# Reading an Antibody Interface on a DUF4258 Domain, Edit by Edit

Target, a bacterial DUF4258 domain-containing protein (possibly one domain of it): MKAPKLGRQELLNRVSLALTTGEYRILPHARQRCSERDVSLPDIEVVLEQGHHVPRRDRYDERLFNWSYCFEGQSVDGMPLRVIVAFEGWMLVVTVVRLGGGLEG

Starting binder, an antibody Fv with a heavy and a light variable domain: VH: EVQLVESGGDLVKPGGSLKLSCAASRFDPDIVLASWVRQTPDKRLEWVATINVVEGKIYYPDSVKGRFTISRDNAKNTLYLQMSSLRSEDTAMYYCARVARPHKFYWGQGTSVTVSS VL: DVVMTQTPLSLPVSLGDQASISCRSSQSLDNEDSSTLLHWYLQKPGQSPKVLMYKVSKRYSGVSDRFSGSGSGTDFTLKISRVEAEDLGVYFCSQAQQGPETFGAGTKLELK

The predicted pose of the binder on its target:
């Protein structure tokens, strides 16, 4: 049985809370993606703070037994990024995708 | 913009109680943290209570734990600080503060509490 | 608790001077996974404190680019490239990295 999907206001507030308190983690393969794409922590944060939620790309993640949520926006230097987050107590950055480089899913 | 106005500060004797209020000018659905911070007469700042509005978690430093209680009334857009067993070292200007998405930090003007014989 | 030590406690300046304020924490504020929650506040005479800088180096909305913040680990600095009259007041650093949130004692920026 699937966990319920967060509503938009709760989702945005949970993201903002995590960024305010520092209660989030970048998962290992998301960290690897950042290294490969020259994406920094500030780039992830600005997308989550100033970008937009893309509900059609939200997915139930069977490994987490919970929903992941898609945010898109621009990095500090204007690079278009997609940031996928989930929640397990803390906010988890599950993956990061650099858009426009042929890796867009 | 949201404006925060504190009230309820007074002169009280040691061992007394006081309830502070912090009214917001409008409801803000983006608020994620609400706090009380005090400034003692030597101008030092000390955090004294926080409520995580998203999860409902409440935190106090050891200096006030068991004596102070933070609460809020969403219908009135008001944050409260109930203070009991007051001591002379609780004398301060008490500010309410809020953090809202996407990076909005609000402070009120403060309300003065004096604890003196 | 993390102790925040500011130097100097008083900083007399002339208008147009460069100013530099130091904040040192008793423990490292570095975080592998997230931004460092080191913030700066300015309290002008007769006013409440207001956030000036957050997460070490980010300027709050409406804050002049004459202000810059830097640092890592235990050592953090706020710089003002040219002091103006509106900059006078007391500057506080704070950390929210480790509970409880704690503040420095303040640095008073004042005219000579």
């Amino acid at each position: 049985m699937k966990a319920p999907k967060l509503g938009r206001q709760e989702l945005l507030n949970r993201v903002s809370l995590a960024l305010t308190t520092g209660e989030y983690r970048i998962l290992p393969h998301a960290r690897q993606r950042c290294s490969e794409r020259d994406v920094s922590l500030p780039d992830i944060e600005v997308v989550l703070e100033q970008g937009h939620h893309v509900p059609r790309r939200d997915r139930y993640d069977e490994r987490l037994f919970n929903w992941s949520y898609c945010f898109e926006g621009q990095s500090v230097d204007g690079m278009p990024l997609r940031v996928i987050v989930a929640f397990e107590g803390w906010m988890l950055v599950v993956t990061v995708v650099r858009l426009g480089g042929g890796l867009e899913g | 913009e949201v404006q925060l106005v504190e009230s309820g500060g007074d002169l009280v004797k040691p061992g007394g109680s006081l309830k502070l209020s912090c009214a917001a000018s409008r409801f803000d659905p983006d608020i994620v943290l609400a706090s009380w911070v005090r400034q003692t007469p030597d101008k030092r700042l000390e955090w004294v209570a926080t409520i995580n509005v998203v999860e409902g978690k409440i935190y106090y430093p050891d200096s006030v734990k068991g004596r102070f209680t933070i609460s809020r009334d969403n219908a009135k857009n008001t944050l409260y600080l109930q203070m009991s067993s007051l001591r002379s070292e609780d004398t301060a200007m008490y500010y309410c503060a809020r953090v809202a998405r996407p990076h909005k930090f609000y402070w009120g003007q403060g309300t003065s509490v004096t604890v003196s014989s | 608790d993390v102790v925040m030590t500011q130097t100097p406690l008083s900083l007399p300046v002339s208008l147009g001077d460069q100013a530099s304020i130091s904040c040192r924490s008793s423990q490292s504020l570095d975080n592998e996974d997230s931004s460092t929650l080191l913030h700066w506040y300015l309290q002008k005479p007769g006013q409440s404190p207001k956030v000036l800088m957050y997460k070490v180096s980010k300027r709050y909305s409406g804050v002049s680019d004459r202000f810059s913040g830097s640092g890592s680990g235990t050592d953090f600095t706020l710089k003002i490239s040219r002091v103006e009259a509106e900059d006078l007041g007391v500057y506080f650093c704070s950390q929210a990295q480790q509970g409880p949130e704690t503040f420095g004692a303040g640095t008073k920026l004042e005219l000579k």

Every structure and every outcome below comes from computation on modelled interfaces; nothing has been measured in the laboratory.

The prefixes H: and L: mark residues of the binder's heavy and light chains; residues without a prefix belong to the target. Numbering is sequential along each chain, not an antibody scheme.

The site is built around a target helix running from Gln9 through Leu19. Its exposed face mixes polar residues (Gln9, Asn13, Ser16) with greasy ones (Leu12, Leu17), and Arg14 adds a positive charge. Beyond it lie Thr20, Thr21, Gly22 and a strand containing Tyr24 and Arg25. Arg31 supplies another positive charge, while Glu45 and Glu49, on a second helix, supply negative ones.

In the starting model, the heavy chain covers most of the first helix. The light chain covers the strand, Arg31 and Glu45. Each trial below edits the baseline, meaning the best-ranked design so far, and an edit is carried forward only if its design ranks higher.

## Trial 1: H:P102L

The edit replaces proline with leucine in CDR-H3, the heavy chain's third binding loop. It is predicted to be beneficial, and H:Leu102 joins the baseline.

H:Pro102 makes only faint contact with Glu49. H:Leu102 rests firmly against that residue, although nearby H:Val99 loses its contact with Thr20. A likely reason is that leucine's longer, flexible side chain covers more of Glu49 than the compact proline ring can.

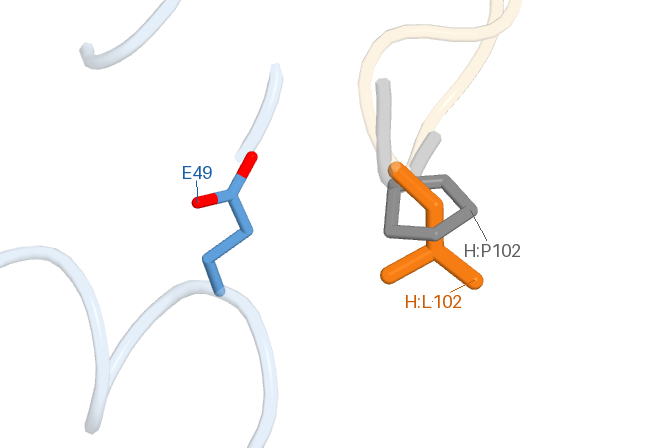
Close-up of H:P102L beside target residue Glu49, with the old side chain in gray, the new one in orange and the target in blue. Each close-up shows one of several predicted models, with close polar atoms joined by dashes; the description keeps to bonds found in a majority of the models.

## Trial 2: L:Q97M + L:Q98K

Both edits fall in CDR-L3, the light chain's third loop. Predicted binding is unchanged, so the baseline keeps both glutamines.

Neither glutamine has a steady contact with the target, and neither do the methionine and lysine that replace them. Elsewhere, L:Lys55 gains a salt bridge with Glu49 while H:Val54 loses its contact with Arg14. The neutral result fits side chains that do not reach the target, though two edits made together could also mask opposing effects.

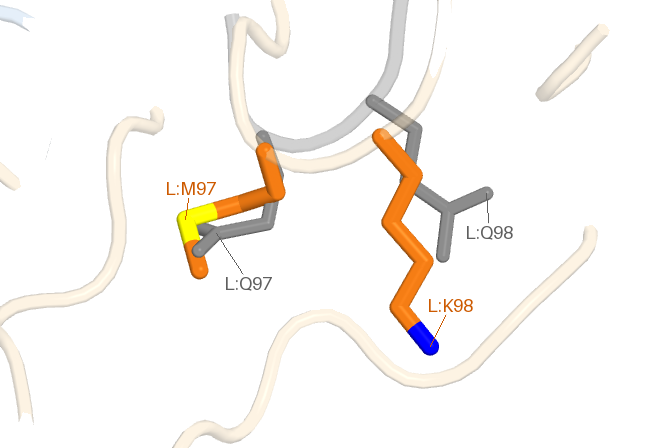
Close-up of L:Q97M and L:Q98K, with no target residue near enough to be drawn.

## Trial 3: H:P29D

This edit puts an acidic residue in CDR-H1, near the start of the target helix. The design ranks lower than the baseline, and H:Pro29 stays.

The backbone of H:Pro29 hydrogen-bonds to Gln9 and Asn13. With aspartate in its place, both bonds disappear and only weak contact with those residues remains, while H:Val99 regains Thr20. Since the lost bonds belong to the backbone, the inference is that proline's rigidity helps hold this loop in a useful position.

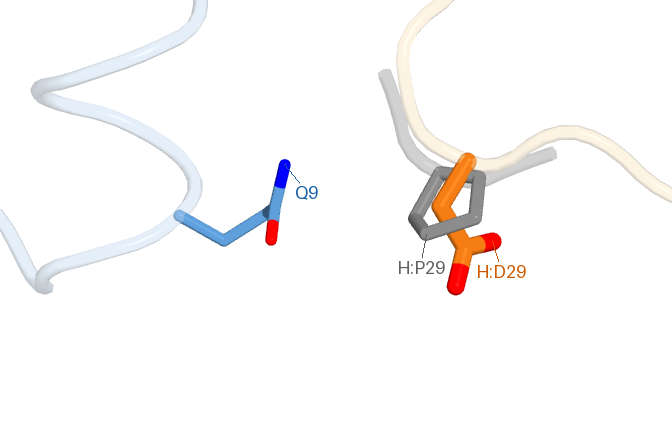
Close-up of H:P29D beside target residue Gln9.

## Trial 4: H:R101N + H:L102W

Two neighbours in CDR-H3 change together, one becoming smaller and uncharged, the other large and aromatic. The pair is predicted to be neutral, so H:Arg101 and H:Leu102 remain.

H:Arg101 lies against Leu12 and Ser16. H:Asn101 instead hydrogen-bonds to Asn13 and Ser16. H:Trp102 keeps the contact with Glu49 and adds Leu12, Val15 and Ser16, including a backbone hydrogen bond to Ser16. Meanwhile, H:His103 leaves Glu49 for Leu19. The new contacts may simply be offset by those given up; the pair cannot show what either edit does alone.

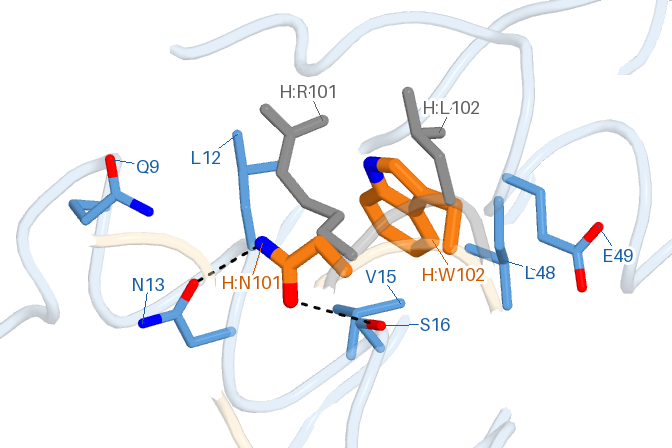
Close-up of H:R101N and H:L102W near target residues Leu12, Asn13, Val15, Ser16 and Glu49.

## Trial 5: H:D30N + H:N52D + H:H103F + L:S34T

Four edits arrive together, one in each heavy-chain binding loop and one in CDR-L1. The combination is predicted to bind better than the baseline, and all four are carried forward.

H:Asn30 keeps the hydrogen bond to Gln9 that H:Asp30 made, and H:Asp52 stays against Leu17 as H:Asn52 did. H:His103 had hydrogen-bonded to Glu49; H:Phe103 turns to Thr20 instead. L:Thr34 still touches Gly22 and Tyr24 but loses the hydrogen bond to the backbone of Gly22.

Around them, H:Val32 gains Ser16, H:Leu33 gains Thr21 and H:Val99 gains Thr20. L:Lys55 loses a hydrogen bond to the backbone of Leu19, and L:Lys58 loses its salt bridge with Glu45. Added nonpolar contact may outweigh the lost polar bonds, but no single edit can be credited.

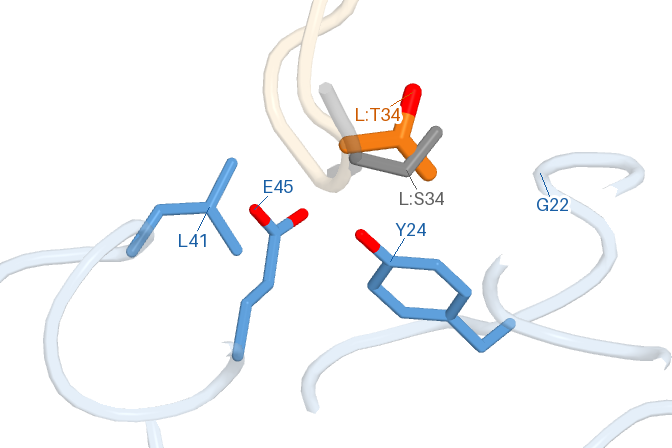
Close-up of L:S34T, one of the four edits, near target residues Gly22, Tyr24, Leu41 and Glu45.

## Trial 6: H:N30V

The edit swaps a polar CDR-H1 side chain for a nonpolar one of similar size. It is predicted to be strongly deleterious, and H:Asn30 stays.

H:Asn30 hydrogen-bonds to Gln9. Valine's side chain cannot form such a bond, and it touches Gln9 and Asn13 only lightly. Both backbone bonds from H:Pro29, to Gln9 and Asn13, vanish too, as does one from the backbone of L:Glu32 to Arg31. The likely lesson is that a polar side chain is needed opposite polar Gln9.

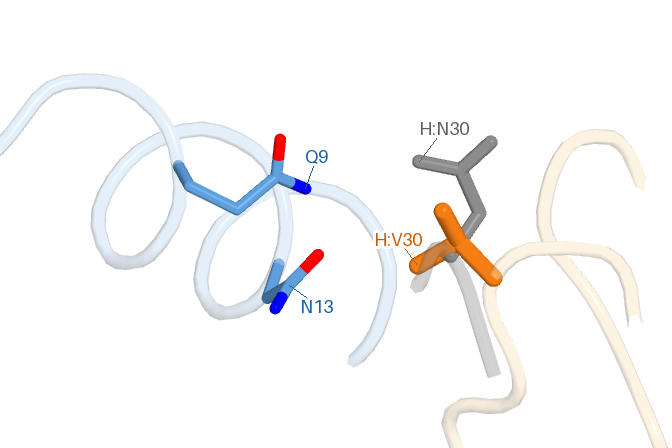
Close-up of H:N30V beside target residues Gln9 and Asn13.

## Trial 7: L:D33S

Here a negatively charged residue in CDR-L1 becomes a small, neutral one. Predicted binding is reduced, and L:Asp33 is retained.

L:Asp33 forms a salt bridge with Arg31 and sits against Arg25 and Ile26. L:Ser33 remains in the neighbourhood but makes only slight contacts, and H:Val32 loses Ser16. The probable cause is charge: serine cannot pair ionically with Arg31.

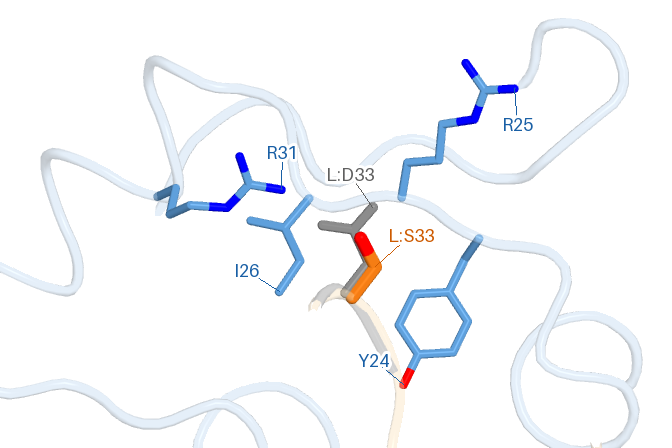
Close-up of L:D33S near target residues Tyr24, Arg25, Ile26 and Arg31.

## Trial 8: H:F103W + L:Q98K

One edit enlarges an aromatic residue in CDR-H3; the other places a positive charge in CDR-L3. Together they are predicted to be beneficial, and both enter the baseline.

H:Phe103 touches Thr20. H:Trp103 keeps that contact, adds Leu19 and hydrogen-bonds to Glu49. L:Lys98, like the glutamine before it, has no steady target contact. The visible change therefore favors tryptophan, which offers both a broad aromatic surface and hydrogen-bonding ability, but the paired design does not prove that it accounts for the whole gain.

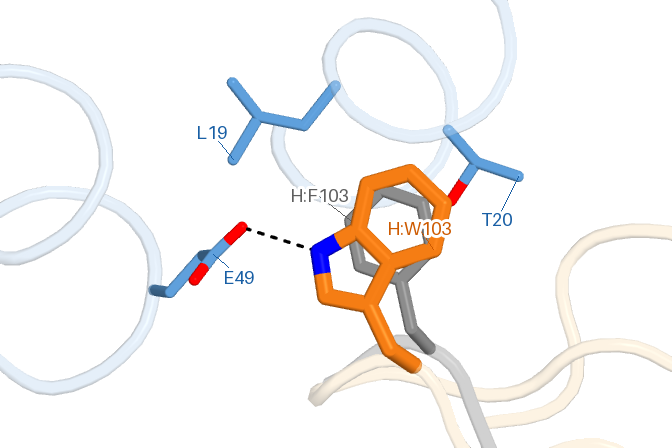
Close-up of H:F103W near target residues Leu19, Thr20 and Glu49.

## Trial 9: H:W103H

This single edit puts histidine, the starting residue, back at position 103. The design is predicted to bind worse than the baseline, so H:Trp103 stays.

H:His103 still hydrogen-bonds to Glu49 and rests against it, but contact with Leu19 and Thr20 is gone. H:Leu102 also loses Glu49, L:Ser35 loses a backbone hydrogen bond to Glu45, and L:Lys55 loses its salt bridge with Glu49. In partial exchange, H:Arg101 gains Leu12 and L:Lys55 gains a hydrogen bond to the backbone of Leu19. Histidine's smaller ring probably cannot cover Leu19 and Thr20 while also reaching Glu49.

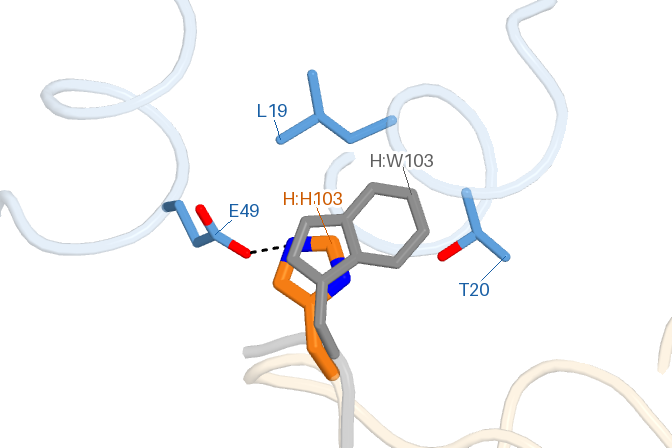
Close-up of H:W103H near target residues Leu19, Thr20 and Glu49.

## Trial 10: L:Q97M

Methionine replaces glutamine in CDR-L3, this time alone. The edit is predicted to be neutral, and L:Gln97 remains.

Neither side chain has a steady contact with the target, and no other contact changes. The simplest inference is that this position lies too far from the target for the loss of polarity to matter.

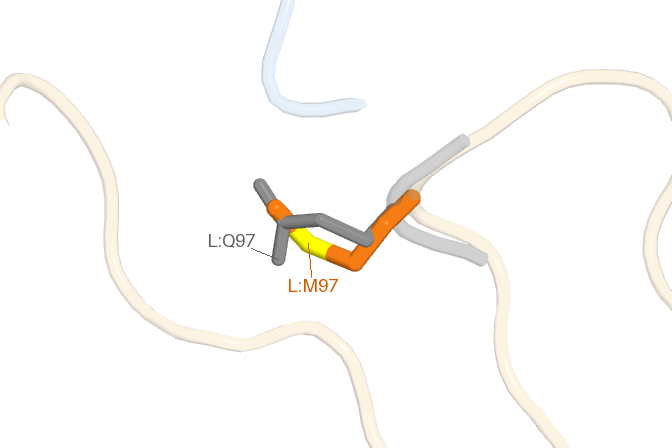
Close-up of L:Q97M, with no target residue near enough to be drawn.

## Trial 11: H:A100E

A small CDR-H3 residue becomes a longer, negatively charged one. The design ranks level with the baseline, which keeps H:Ala100.

Both residues make only marginal contact with Ser16. Nearby, H:Pro29 gains Gln9, and H:Arg101 gains Leu12 and Asn13, yet these additions bring no predicted improvement. The glutamate apparently finds no useful partner for its charge.

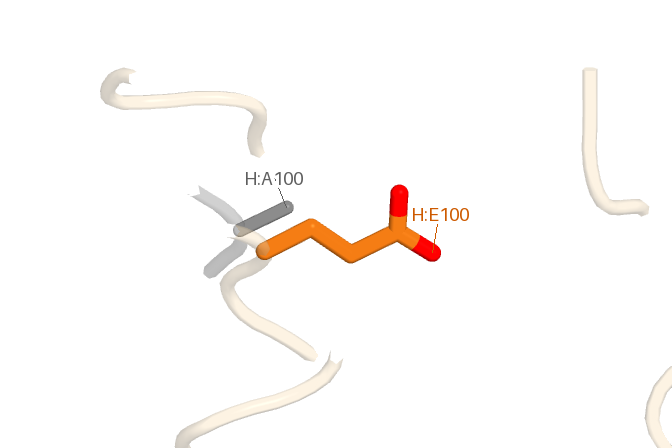
Close-up of H:A100E, with no target residue near enough to be drawn.

## Trial 12: H:D52N + H:E55Q + H:A100M + L:S35G

Two edits fall in CDR-H2, one in CDR-H3 and one in CDR-L1. Predicted binding is weaker than the baseline's, and none of the four is kept.

H:Asn52 holds the same contact with Leu17 as H:Asp52, and H:Met100 touches Ser16 as lightly as alanine did. H:Glu55 had a salt bridge with Arg14; H:Gln55 instead touches Leu17 and hydrogen-bonds to the backbone of Gly89. L:Ser35 had bonded to Glu45 through both side chain and backbone, whereas L:Gly35 only grazes Leu41.

H:Val99 also loses Thr20 and L:Lys55 loses Glu49, while H:Pro29 gains Gln9 and H:Arg101 gains Leu12. The missing salt bridge and hydrogen bonds are plausible causes, but the four effects cannot be separated.

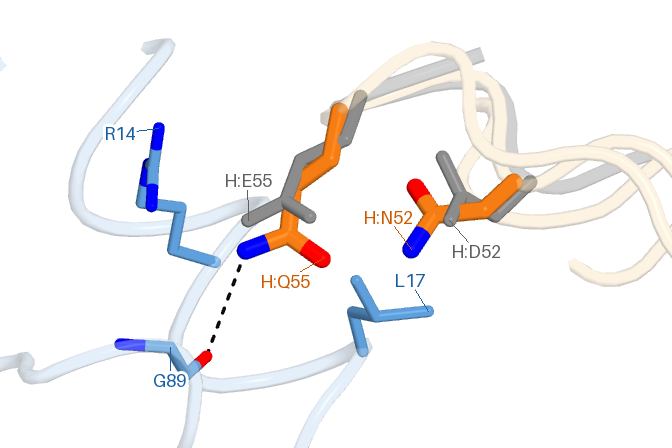
Close-up of H:D52N and H:E55Q near target residues Arg14, Leu17 and Gly89.

## Trial 13: L:P100R

The edit replaces a rigid CDR-L3 residue with a long, positively charged one. Predicted binding is improved, and L:Arg100 becomes part of the baseline.

Neither proline nor arginine has a steady contact with the target here. The changes appear nearby: L:Lys98 forms a backbone-to-backbone hydrogen bond with Thr21 and lies against Glu23, and the backbone of L:Ser35 bonds to Tyr24. H:Leu33 loses Leu17. Removing proline may let the loop settle closer to the target, but the contacts do not establish this.

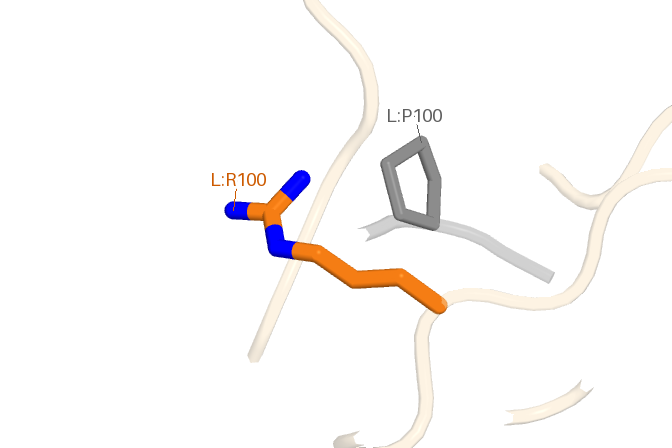
Close-up of L:P100R, with no target residue near enough to be drawn.

## Trial 14: L:T34A

This CDR-L1 edit trims threonine to alanine, removing its hydroxyl group. The effect is predicted to be neutral, so L:Thr34 stays.

Alanine keeps the contacts with Gly22 and Tyr24, and neighbouring L:Asp33 gains a hydrogen bond to the backbone of Ile26. It seems that a small side chain is enough here and the hydroxyl adds little.

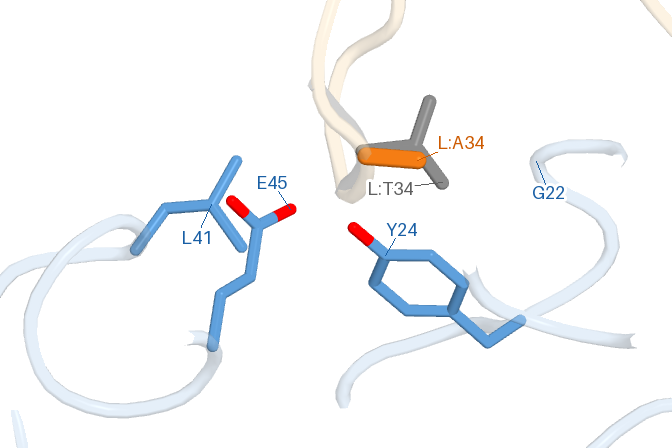
Close-up of L:T34A near target residues Gly22, Tyr24, Leu41 and Glu45.

## Trial 15: H:L102V

A slightly shorter nonpolar side chain replaces leucine in CDR-H3. Predicted binding matches the baseline, which keeps H:Leu102.

H:Val102 still rests against Glu49, and no other contact shifts. Both side chains are nonpolar and branched, so the small difference in size probably matters little.

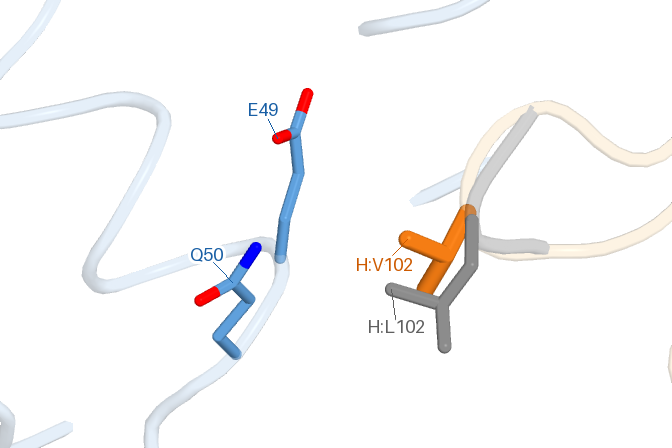
Close-up of H:L102V near target residues Glu49 and Gln50.

## The best design

The best-ranked design is the one reached in trial 13. It differs from the start by H:D30N, H:N52D, H:P102L, H:H103W, L:S34T, L:Q98K and L:P100R, and its predicted binding is far stronger.

Best-ranked binder: VH: EVQLVESGGDLVKPGGSLKLSCAASRFDPNIVLASWVRQTPDKRLEWVATIDVVEGKIYYPDSVKGRFTISRDNAKNTLYLQMSSLRSEDTAMYYCARVARLWKFYWGQGTSVTVSS VL: DVVMTQTPLSLPVSLGDQASISCRSSQSLDNEDTSTLLHWYLQKPGQSPKVLMYKVSKRYSGVSDRFSGSGSGTDFTLKISRVEAEDLGVYFCSQAQKGRETFGAGTKLELK

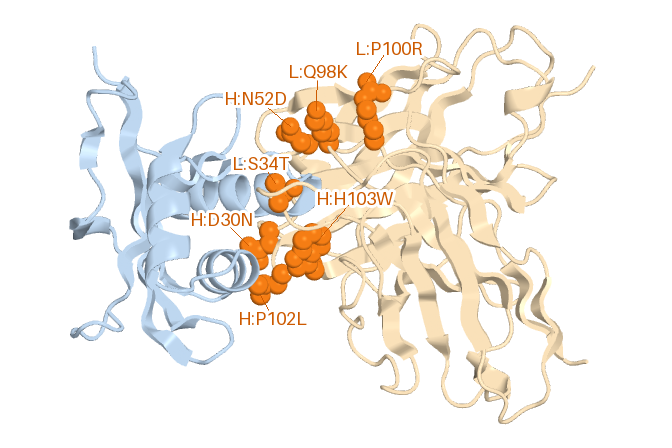
The whole complex, with the target in pale blue, the binder in pale orange and the side chains that differ from the start as orange spheres.

## What this target wants from a binder

Near Gln9, the predictions favor H:Pro29, whose backbone bonds to Gln9 and Asn13, followed by a polar residue at H:30. Asparagine and aspartate both bond to Gln9 there, though they were never compared alone; valine is the change to avoid.

Around Leu19, Thr20 and Glu49, they favor a broad aromatic residue that can also hydrogen-bond. H:Trp103 ranks above histidine in a direct comparison, while its advantage over phenylalanine came alongside another edit. Beside it, H:102 suits a medium-sized nonpolar residue: leucine ranks above proline and level with valine.

Charges should oppose the target's own. L:Asp33 opposite Arg31 has the clearest support, since serine there ranks lower. H:Glu55 opposite Arg14 and the hydrogen-bonding L:Ser35 beside Glu45 look worth keeping, but they were replaced only within a group of four edits. L:Lys55 pairs with Glu45 and Glu49 in the best model and was never itself edited.

Some positions are tolerant. L:34 accepts threonine or alanine, L:97 accepts glutamine or methionine, and H:100 gains nothing from glutamate. L:Arg100 is favored even though it does not touch the target, and the separate value of L:Lys98 and H:Asp52 remains unresolved.

The broader lesson is to keep the polar and charged partners already in place, add nonpolar or aromatic surface where it can reach the target, and not assume that more contacts mean a better prediction.